# Nanobody replacements at the interface with a sugar fermentation stimulation protein homolog

The target is the sugar fermentation stimulation protein homolog from Caldivirga maquilingensis, or possibly one domain of it. The site combines its C-terminal tail with neighboring loops, strands and a short stretch of helix.

Target sequence: MLGFTINKPDVEGVFIKRINRFLGIGLINGVESLVHIHDPGRLKELLKPGIKFYAYHKDSGKTRFYLTAVDLGNELVLINSAIHNNVAAWLIENGLILKGYEVLRREPRFSGGRFDLMLKSPKGGYTMVEVKGVTLEEDGVAKFPDAPTLRGARHMIKLAKAIEEGYEAYVIFLVLRSNALLFTPNVSLDPRFSNALKYAIEHGVKVLAYKLALTRDWVLLPMGRVNVIL

Starting nanobody (VHH) sequence: EVQVVESGGGLVQPGGSLRLSCAASGFTFSSDVDALGWYRQAPGNQHERVAIILNDGSTYYPDSVKGRFTISRDNAKNTGYLQMNSLKSEDTAVYYCATYKSRGGVLSPAYWGQGTQVTVSS

Computed backbone of the complex, before any changes:
């Protein structure tokens, strides 16, 4: 079975340290270089000094490199939140999740904001979708979020509002850790997000967690659903 | 009436073992339980899930208890178990058993009991 192909990274390097949420320093071809990090998570278990990483080269402002994956030895982990919506749409379009649904629109407007996707249900109704990437994994348990997220909590409340207005609504967790066996909200880190998710579920919002593994050929392989447990 | 009752707690020395039981009445594990979990709560702390077993027999444990605790279930006896070995003072807590039902692809707690006290102290 084919998977979702991502562009092959241009360079590899060794991570030195994180400067802030969006910027770090890595050693690339013997030169200490700035590396842009496009993921809001803390990534403490992934971005350690000495970890091997892969990046794209970019000529944009002061940052020349854009981190896309880390190599833990036993797995590659995608660190690029910008493609999550495309991966979710690809899974739907190929019938791997939500079989029979059609992706109608990206970033549909709703109630002064946007969702990630709008779908047409096989029964004829419309479905609003939020997509969340999950890179935190502890002992086979994938957890979201990896940093407190007020915006994530507001998204769950907004999905519940879509239910009240006659839409179907889904939150899709893309589990990007190959050893993850189940998914649960990260209550200890972000009880507000956890409570918002429970509220959404009580209001009829549906939840999917789907695992993908990143191969050495730069393909995200669909690995199937994982159980969501509260 | 529908009921979950935990038992098997008590006082034990560090390094000792206890086996907790979780007995259900008014419903059946084979038809009404999609997963079984054990939680613990020490005074002033949040509940911590220390074990869960799914219908396919797969189990999960946090690092704090992995290798020391074993969850199991016996559908014929309508009972779940938590075997706790190599107990530490940090394991002192009230232990709760929770049954889960799957709805819309999400496993949510359905029934739980009053808990059983485990005290690890010399």
């Amino acid at each position: 079975m084919l998977g979702f192909t991502i562009n092959k990274p241009d360079v590899e390097g060794v991570f030195i340290k994180r400067i802030n949420r969006f910027l770090g320093i890595g050693l690339i071809n013997g030169v200490e270089s700035l590396v842009h990090i496009h993921d809001p998570g803390r990534l403490k278990e992934l971005l350690k000094p000495g970890i091997k990483f892969y990046a794209y080269h970019k000529d944009s402002g002061k940052t020349r490199f854009y981190l896309t994956a880390v190599d833990l030895g036993n797995e590659l982990v995608l660190i690029n939140s910008a493609i999550h919506n495309n991966v979710a749409a690809w899974l739907i379009e190929n019938g791997l999740i939500l079989k029979g649904y059609e992706v109608l629109r990206r970033e549909p407007r709703f109630s002064g904001g946007r969702f990630d996707l709008m779908l047409k249900s096989p029964k004829g109704g419309y479905t609003m979708v939020e997509v969340k990437g999950v890179t935190l994994e502890e002992d086979g348990v994938a957890k979201f979020p990896d940093a407190p997220t007020l915006r994530g909590a507001r998204h769950m409340i907004k999905l519940a509002k879509a239910i009240e207005e006659g839409y179907e609504a889904y939150v899709i967790f893309l589990v990007l850790r190959s050893n993850a066996l189940l998914f649960t909200p990260n209550v200890s880190l972000d009880p507000r997000f956890s409570n918002a998710l429970k509220y959404a579920i009580e209001h009829g919002v549906k939840v999917l967690a789907y695992k993908l593994a990143l191969t050495r050929d730069w393909v995200l392989l669909p690995m199937g659903r994982v159980n969501v447990i509260l | 009436e529908v009921q979950v009752v935990e038992s098997g707690g008590g006082l034990v020395q560090p390094g000792g073992s206890l086996r907790l039981s979780c007995a259900a009445s008014g419903f059946t594990f084979s038809s009404d339980v999609d997963a079984l979990g054990w939680y613990r709560q020490a005074p002033g702390n949040q509940h911590e899930r220390v074990a869960i077993i799914l219908n396919d027999g797969s189990t999960y444990y946090p690092d704090s208890v992995k290798g020391r605790f074993t969850i199991s279930r016996d559908n014929a006896k309508n009972t779940g178990y938590l075997q706790m070995n190599s107990l530490k003072s940090e394991d002192t807590a009230v232990y709760y058993c929770a049954t889960y039902k799957s709805r819309g692809g999400v496993l949510s707690p359905a029934y739980w009991g009053q808990g059983t006290q485990v005290t690890v102290s010399s």

Residues are numbered sequentially along each chain, without an antibody numbering scheme. All structures and binding outcomes described here are computed, and none is measured.

In the starting design, the binder's CDR3 loop runs along target V228, I229 and L230, while CDR2 meets target L181, L182 and I229. In the framework, binder R49 hydrogen-bonds to the backbone of target L230, and the backbone of binder D63 to target D139. Each trial is compared with the baseline, the best design up to that point.

## Trial 1: N55→K

Lysine replaces binder N55, a CDR2 residue with no stable contact with the target. The replacement is predicted to be tolerated, and the baseline stays. K55 also finds no steady partner, which probably explains why the added charge matters little.

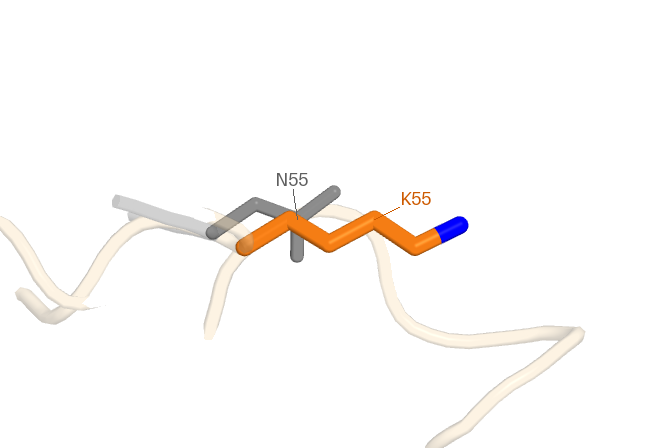
N55→K, with the old side chain gray and the new one orange; target residues, blue in other close-ups, are too distant to be drawn. Each close-up shows one of several predicted models, with close polar atoms joined by dashes; the text goes by what most predictions agree on, which may be fewer bonds.

## Trial 2: V106→M

Binder V106 in CDR3 sits among target I201, V207, V228 and L230. Changing it to methionine is predicted to impair binding, so valine stays. M106 touches only V207 and V228 of that group, and binder L107 loses its backbone hydrogen bond with target L230. New contacts elsewhere, including a hydrogen bond from binder S102 to target N227, do not compensate. The longer side chain appears to fit this hydrophobic cluster poorly.

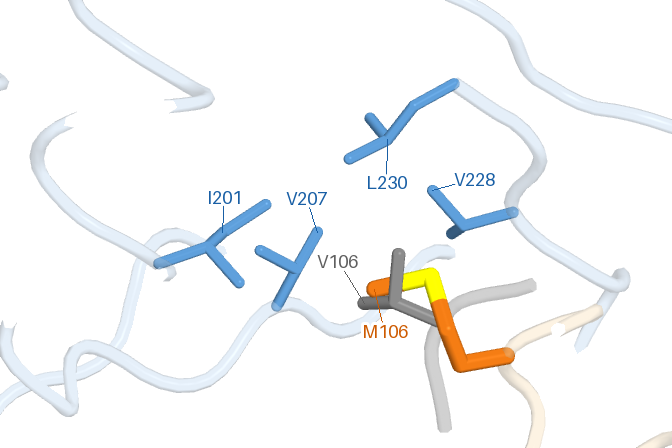
V106→M with target I201, V207, V228 and L230.

## Trial 3: V106→W

Tryptophan now takes the place of the same valine among target I201, V207, V228 and L230. This is predicted to be severely damaging and is discarded. The variant cannot be placed reliably on the target, so its contacts are unknown. Together with the methionine result, this suggests a space that suits a compact side chain.

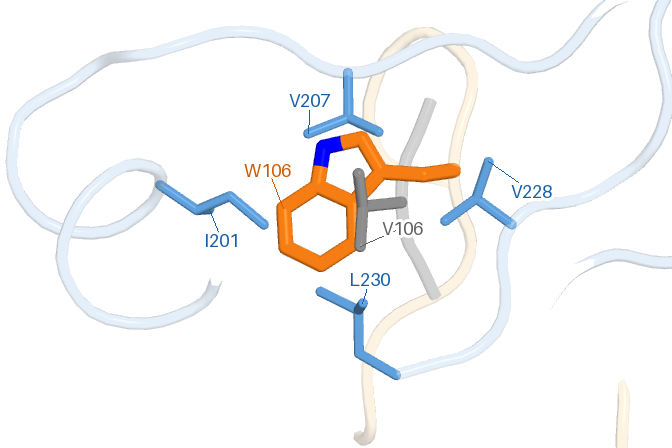
V106→W with target I201, V207, V228 and L230.

## Trial 4: L107→A

Alanine replaces binder L107, whose side chain rests on target I229 and whose backbone hydrogen-bonds with those of target V228 and L230. Binding is predicted to suffer, and leucine is retained. No dependable bound arrangement emerges. Alanine can in principle make the same backbone bonds, so the missing side-chain bulk is a plausible cause.

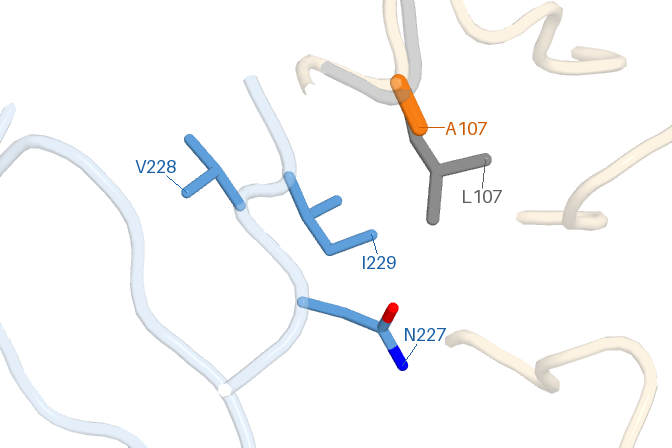
L107→A with target N227, V228 and I229.

## Trial 5: L107→I

Binder L107, lying against target I229, becomes its isomer isoleucine. Predicted binding is essentially unchanged, as is the baseline. I107 preserves the backbone pairing and touches target N227 as well as I229, while binder S108 gains contact with target L230. A hydrophobic side chain of equal size seems to serve equally well, with no clear benefit from the added contacts.

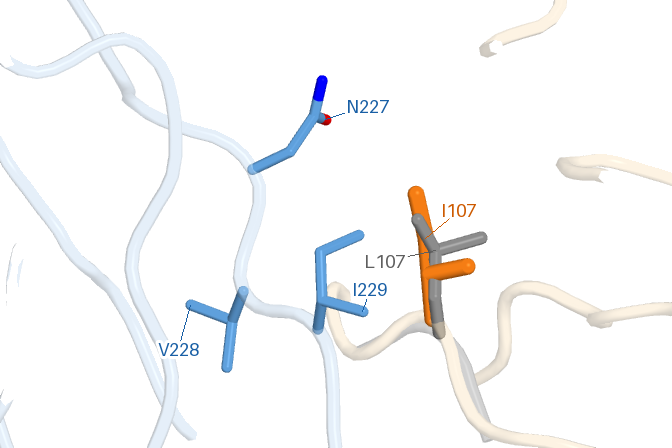
L107→I with target N227, V228 and I229.

## Trial 6: L107→Y

Tyrosine puts an aromatic ring where binder L107 meets target I229. The replacement is predicted to improve binding and enters the baseline. Y107 lies against target N227 and I229 and keeps the backbone pairing with V228 and L230. The backbone of binder G104 gains a hydrogen bond to target R225, and binder G105 pairs with the backbone of target V228.

Isoleucine also reaches N227, so that contact alone is unlikely to explain the gain. The broad ring may cover the tail more fully and help settle the adjoining loop.

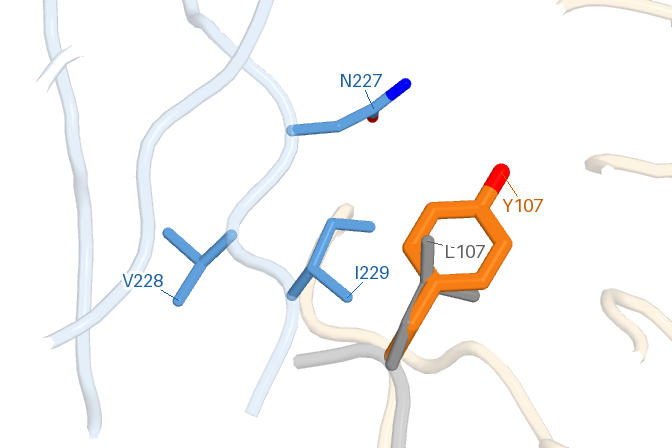
L107→Y with target N227, V228 and I229.

## Trial 7: N55→K

Binder N55 still lacks a steady target partner when lysine is tried again, now alongside Y107. The replacement is predicted to be neutral and is not carried forward. K55 makes no lasting contact, although binder R49 now touches target I229. Position 55 appears to lie outside the working interface in both backgrounds.

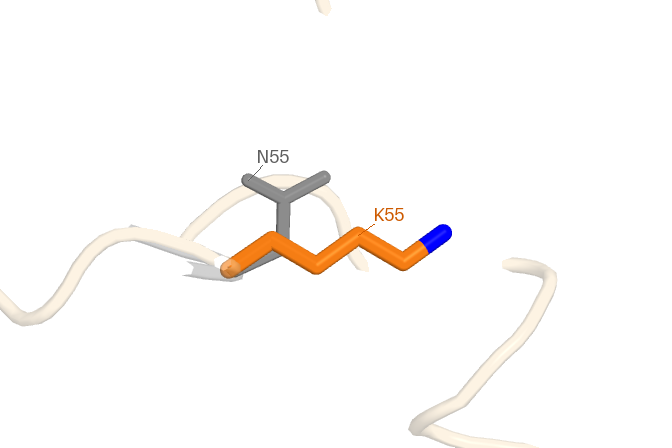
N55→K, with no target residue near enough to be drawn.

## Trial 8: Y60→D

Aspartate replaces binder Y60, a CDR2 residue that leans on target L181 and L182 in this baseline. The change is predicted to be damaging, and tyrosine stays. D60 touches target V141 but neither leucine. A short, charged side chain is probably a poor cover for this nonpolar patch, and the nearby acidic target residue D139 may add repulsion.

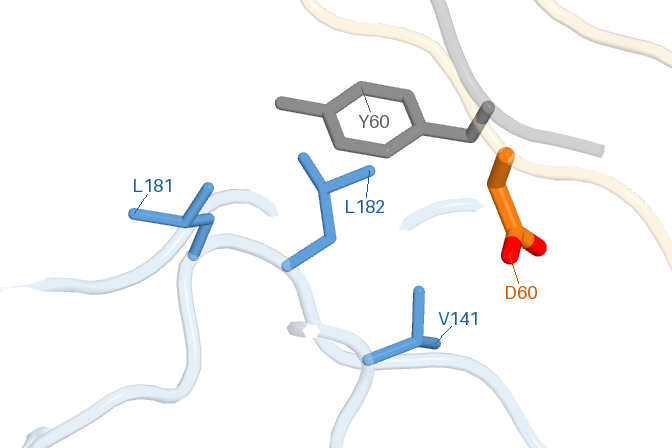
Y60→D with target V141, L181 and L182.

## Trial 9: Y107→N

Binder Y107, which covers target N227 and I229, becomes asparagine. This is predicted to impair binding, so the baseline keeps tyrosine. N107 retains the backbone pairing and the I229 contact and adds a hydrogen bond to the backbone of target V228, but no longer rests on N227. Across the variants at this position, a large packing surface seems more valuable than extra polar bonding.

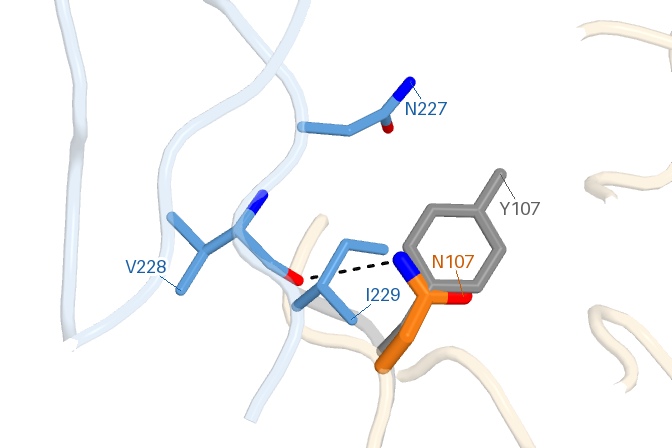
Y107→N with target N227, V228 and I229.

## Trial 10: I52→Y

In CDR2, binder I52 contacts target I229 and is exchanged for tyrosine. Weaker binding is predicted, and the replacement is dropped. Y52 still touches I229, so the contacts do not explain the result. One possibility is that a larger ring with a polar hydroxyl fits less comfortably here.

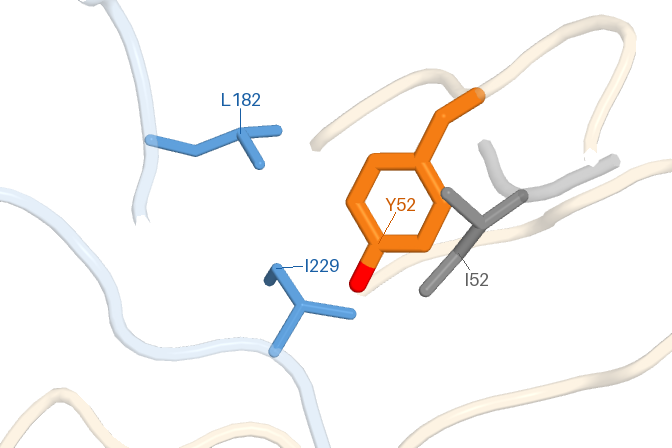
I52→Y with target L182 and I229.

## Trial 11: L54→F

Phenylalanine replaces binder L54, a CDR2 residue that only grazes target N227 and I229. It is predicted to improve binding greatly, and this design becomes the baseline. F54 makes full contact with both residues and also reaches target L182, while binder Y60 gains a hydrogen bond to the backbone of target D139. The ring likely fills space that leucine leaves open, joining L182 and the tail in a continuous buried patch.

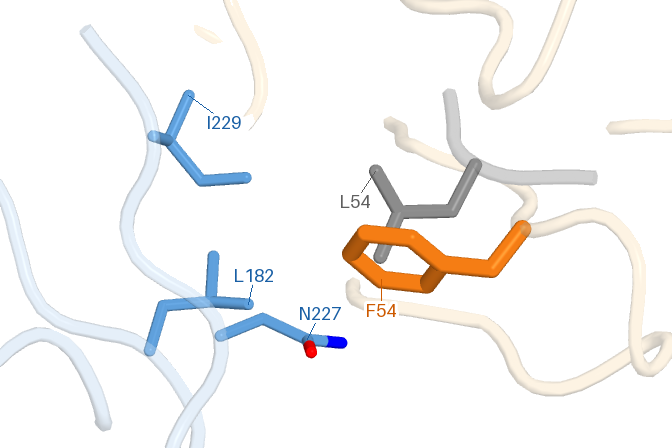
L54→F with target L182, N227 and I229.

## Trial 12: S108→I

Binder S108 in CDR3, which makes only marginal contact with target L230, becomes isoleucine. The replacement is predicted to be advantageous and is carried forward. I108 settles against L230, plausibly giving that terminal leucine a better nonpolar partner than serine does.

Other CDR3 contacts shift and may contribute. Binder R103 hydrogen-bonds to the backbone of target E202, binder G104 pairs with the backbone of target V207, and binder V106 regains contact with target I201. The bond between binder G105 and target V228 is lost.

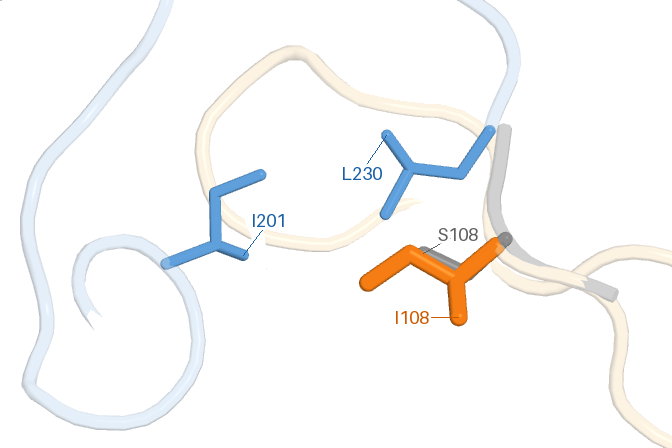
S108→I with target I201 and L230.

## Trial 13: G104→M

Methionine adds a flexible side chain at binder G104, whose backbone pairs with that of target V207. The replacement is predicted to be tolerated without clear gain, so glycine remains. M104 keeps the pairing and touches target I201, G204 and K206, but binder R103 loses its hydrogen bond to target E202. These effects may roughly cancel.

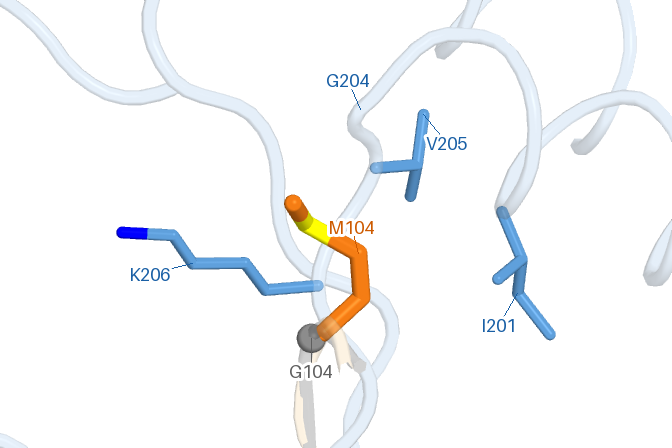
G104→M with target I201, G204, V205 and K206.

## Trial 14: G104→I

The same glycine, hydrogen-bonded to target V207, is changed to isoleucine. This is predicted to impair binding and is not kept. I104 touches target K206, but the V207 pairing disappears, along with the bond from binder R103 to target E202. Since methionine is tolerated, size alone is an unlikely cause. Isoleucine branches next to the backbone and may hinder the conformation needed for pairing.

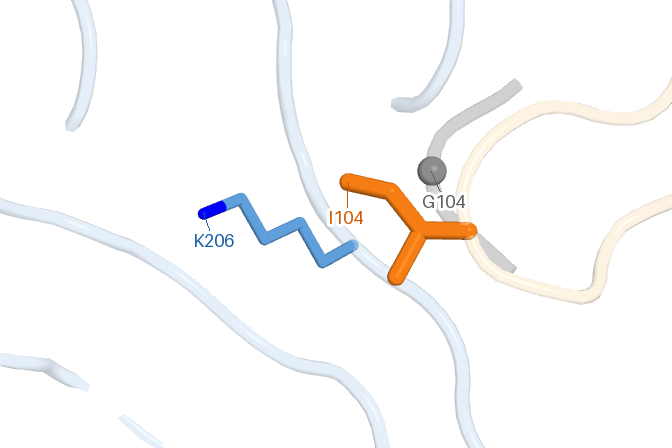
G104→I with target K206.

## Trial 15: Y60→H

Histidine replaces binder Y60, which now contacts target G140, V141, L181 and L182 and hydrogen-bonds to the backbone of D139. The predicted effect is damaging, and tyrosine is retained. H60 keeps the hydrogen bond but rests only on L182.

CDR3 also shifts, losing its bonds to target E202 and V207 and its contact with I201, while recovering bonds to R225 and V228. Binder Q46 newly touches target S188. As with aspartate, a smaller and more polar residue apparently cannot match the coverage of tyrosine.

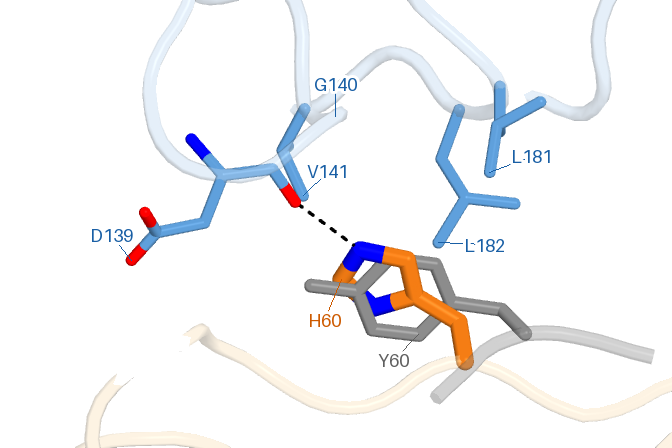
Y60→H with target D139, G140, V141, L181 and L182.

## Trial 16: G104→A

Alanine adds a methyl group at binder G104, the backbone partner of target V207. Binding is predicted to stay about the same, and the baseline is unchanged. A104 preserves the pairing and touches target K206, while binder R103 loses its bond to target E202. Every replacement at 104 loses that bond, but only isoleucine also loses the V207 pairing and fares worse, which suggests that the pairing matters more.

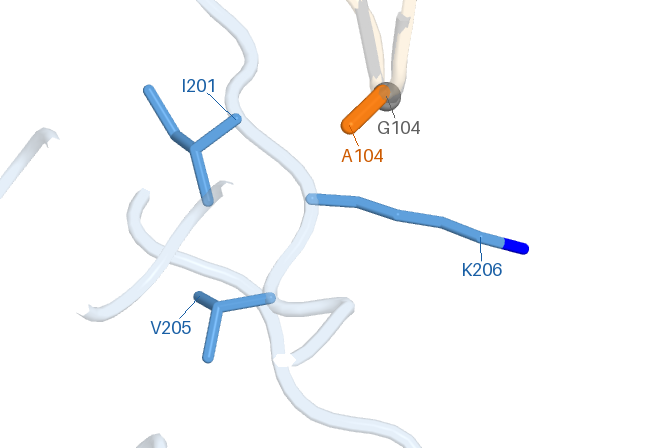
G104→A with target I201, V205 and K206.

## The design carrying L54→F/L107→Y/S108→I

The best design overall carries L54→F/L107→Y/S108→I. It is predicted to bind far better than the starting nanobody, and its interface is modelled with confidence.

Final sequence: EVQVVESGGGLVQPGGSLRLSCAASGFTFSSDVDALGWYRQAPGNQHERVAIIFNDGSTYYPDSVKGRFTISRDNAKNTGYLQMNSLKSEDTAVYYCATYKSRGGVYIPAYWGQGTQVTVSS

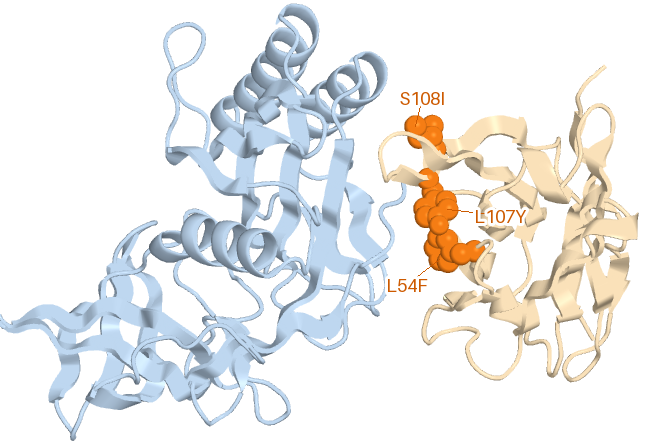
The whole final complex, with the target pale blue, the binder pale orange and the side chains of L54→F/L107→Y/S108→I as orange spheres.

## What the target wants from a binder

The predictions favor a binder that pairs its backbone with the target's tail and surrounds that tail with closely fitting, largely nonpolar side chains. In CDR3, this means a compact valine at 106 among target I201, V207, V228 and L230, a tyrosine at 107 over target N227 and I229, and a hydrophobic residue such as isoleucine at 108 against target L230. Binder position 104 accepts glycine, alanine or methionine, all of which preserve backbone pairing with target V207.

In CDR2, the predictions favor isoleucine at 52 against target I229, phenylalanine at 54 bridging target L182 and the tail, and tyrosine at 60 across target G140, V141, L181 and L182. Lysine at binder position 55 offers no predicted benefit.

The binder replacements to avoid, on these predictions, are long or bulky residues at 106, alanine or asparagine at 107, smaller polar residues at 60, tyrosine at 52 and isoleucine at 104. Added bulk appears useful where it extends nonpolar coverage while leaving the main backbone pairing intact.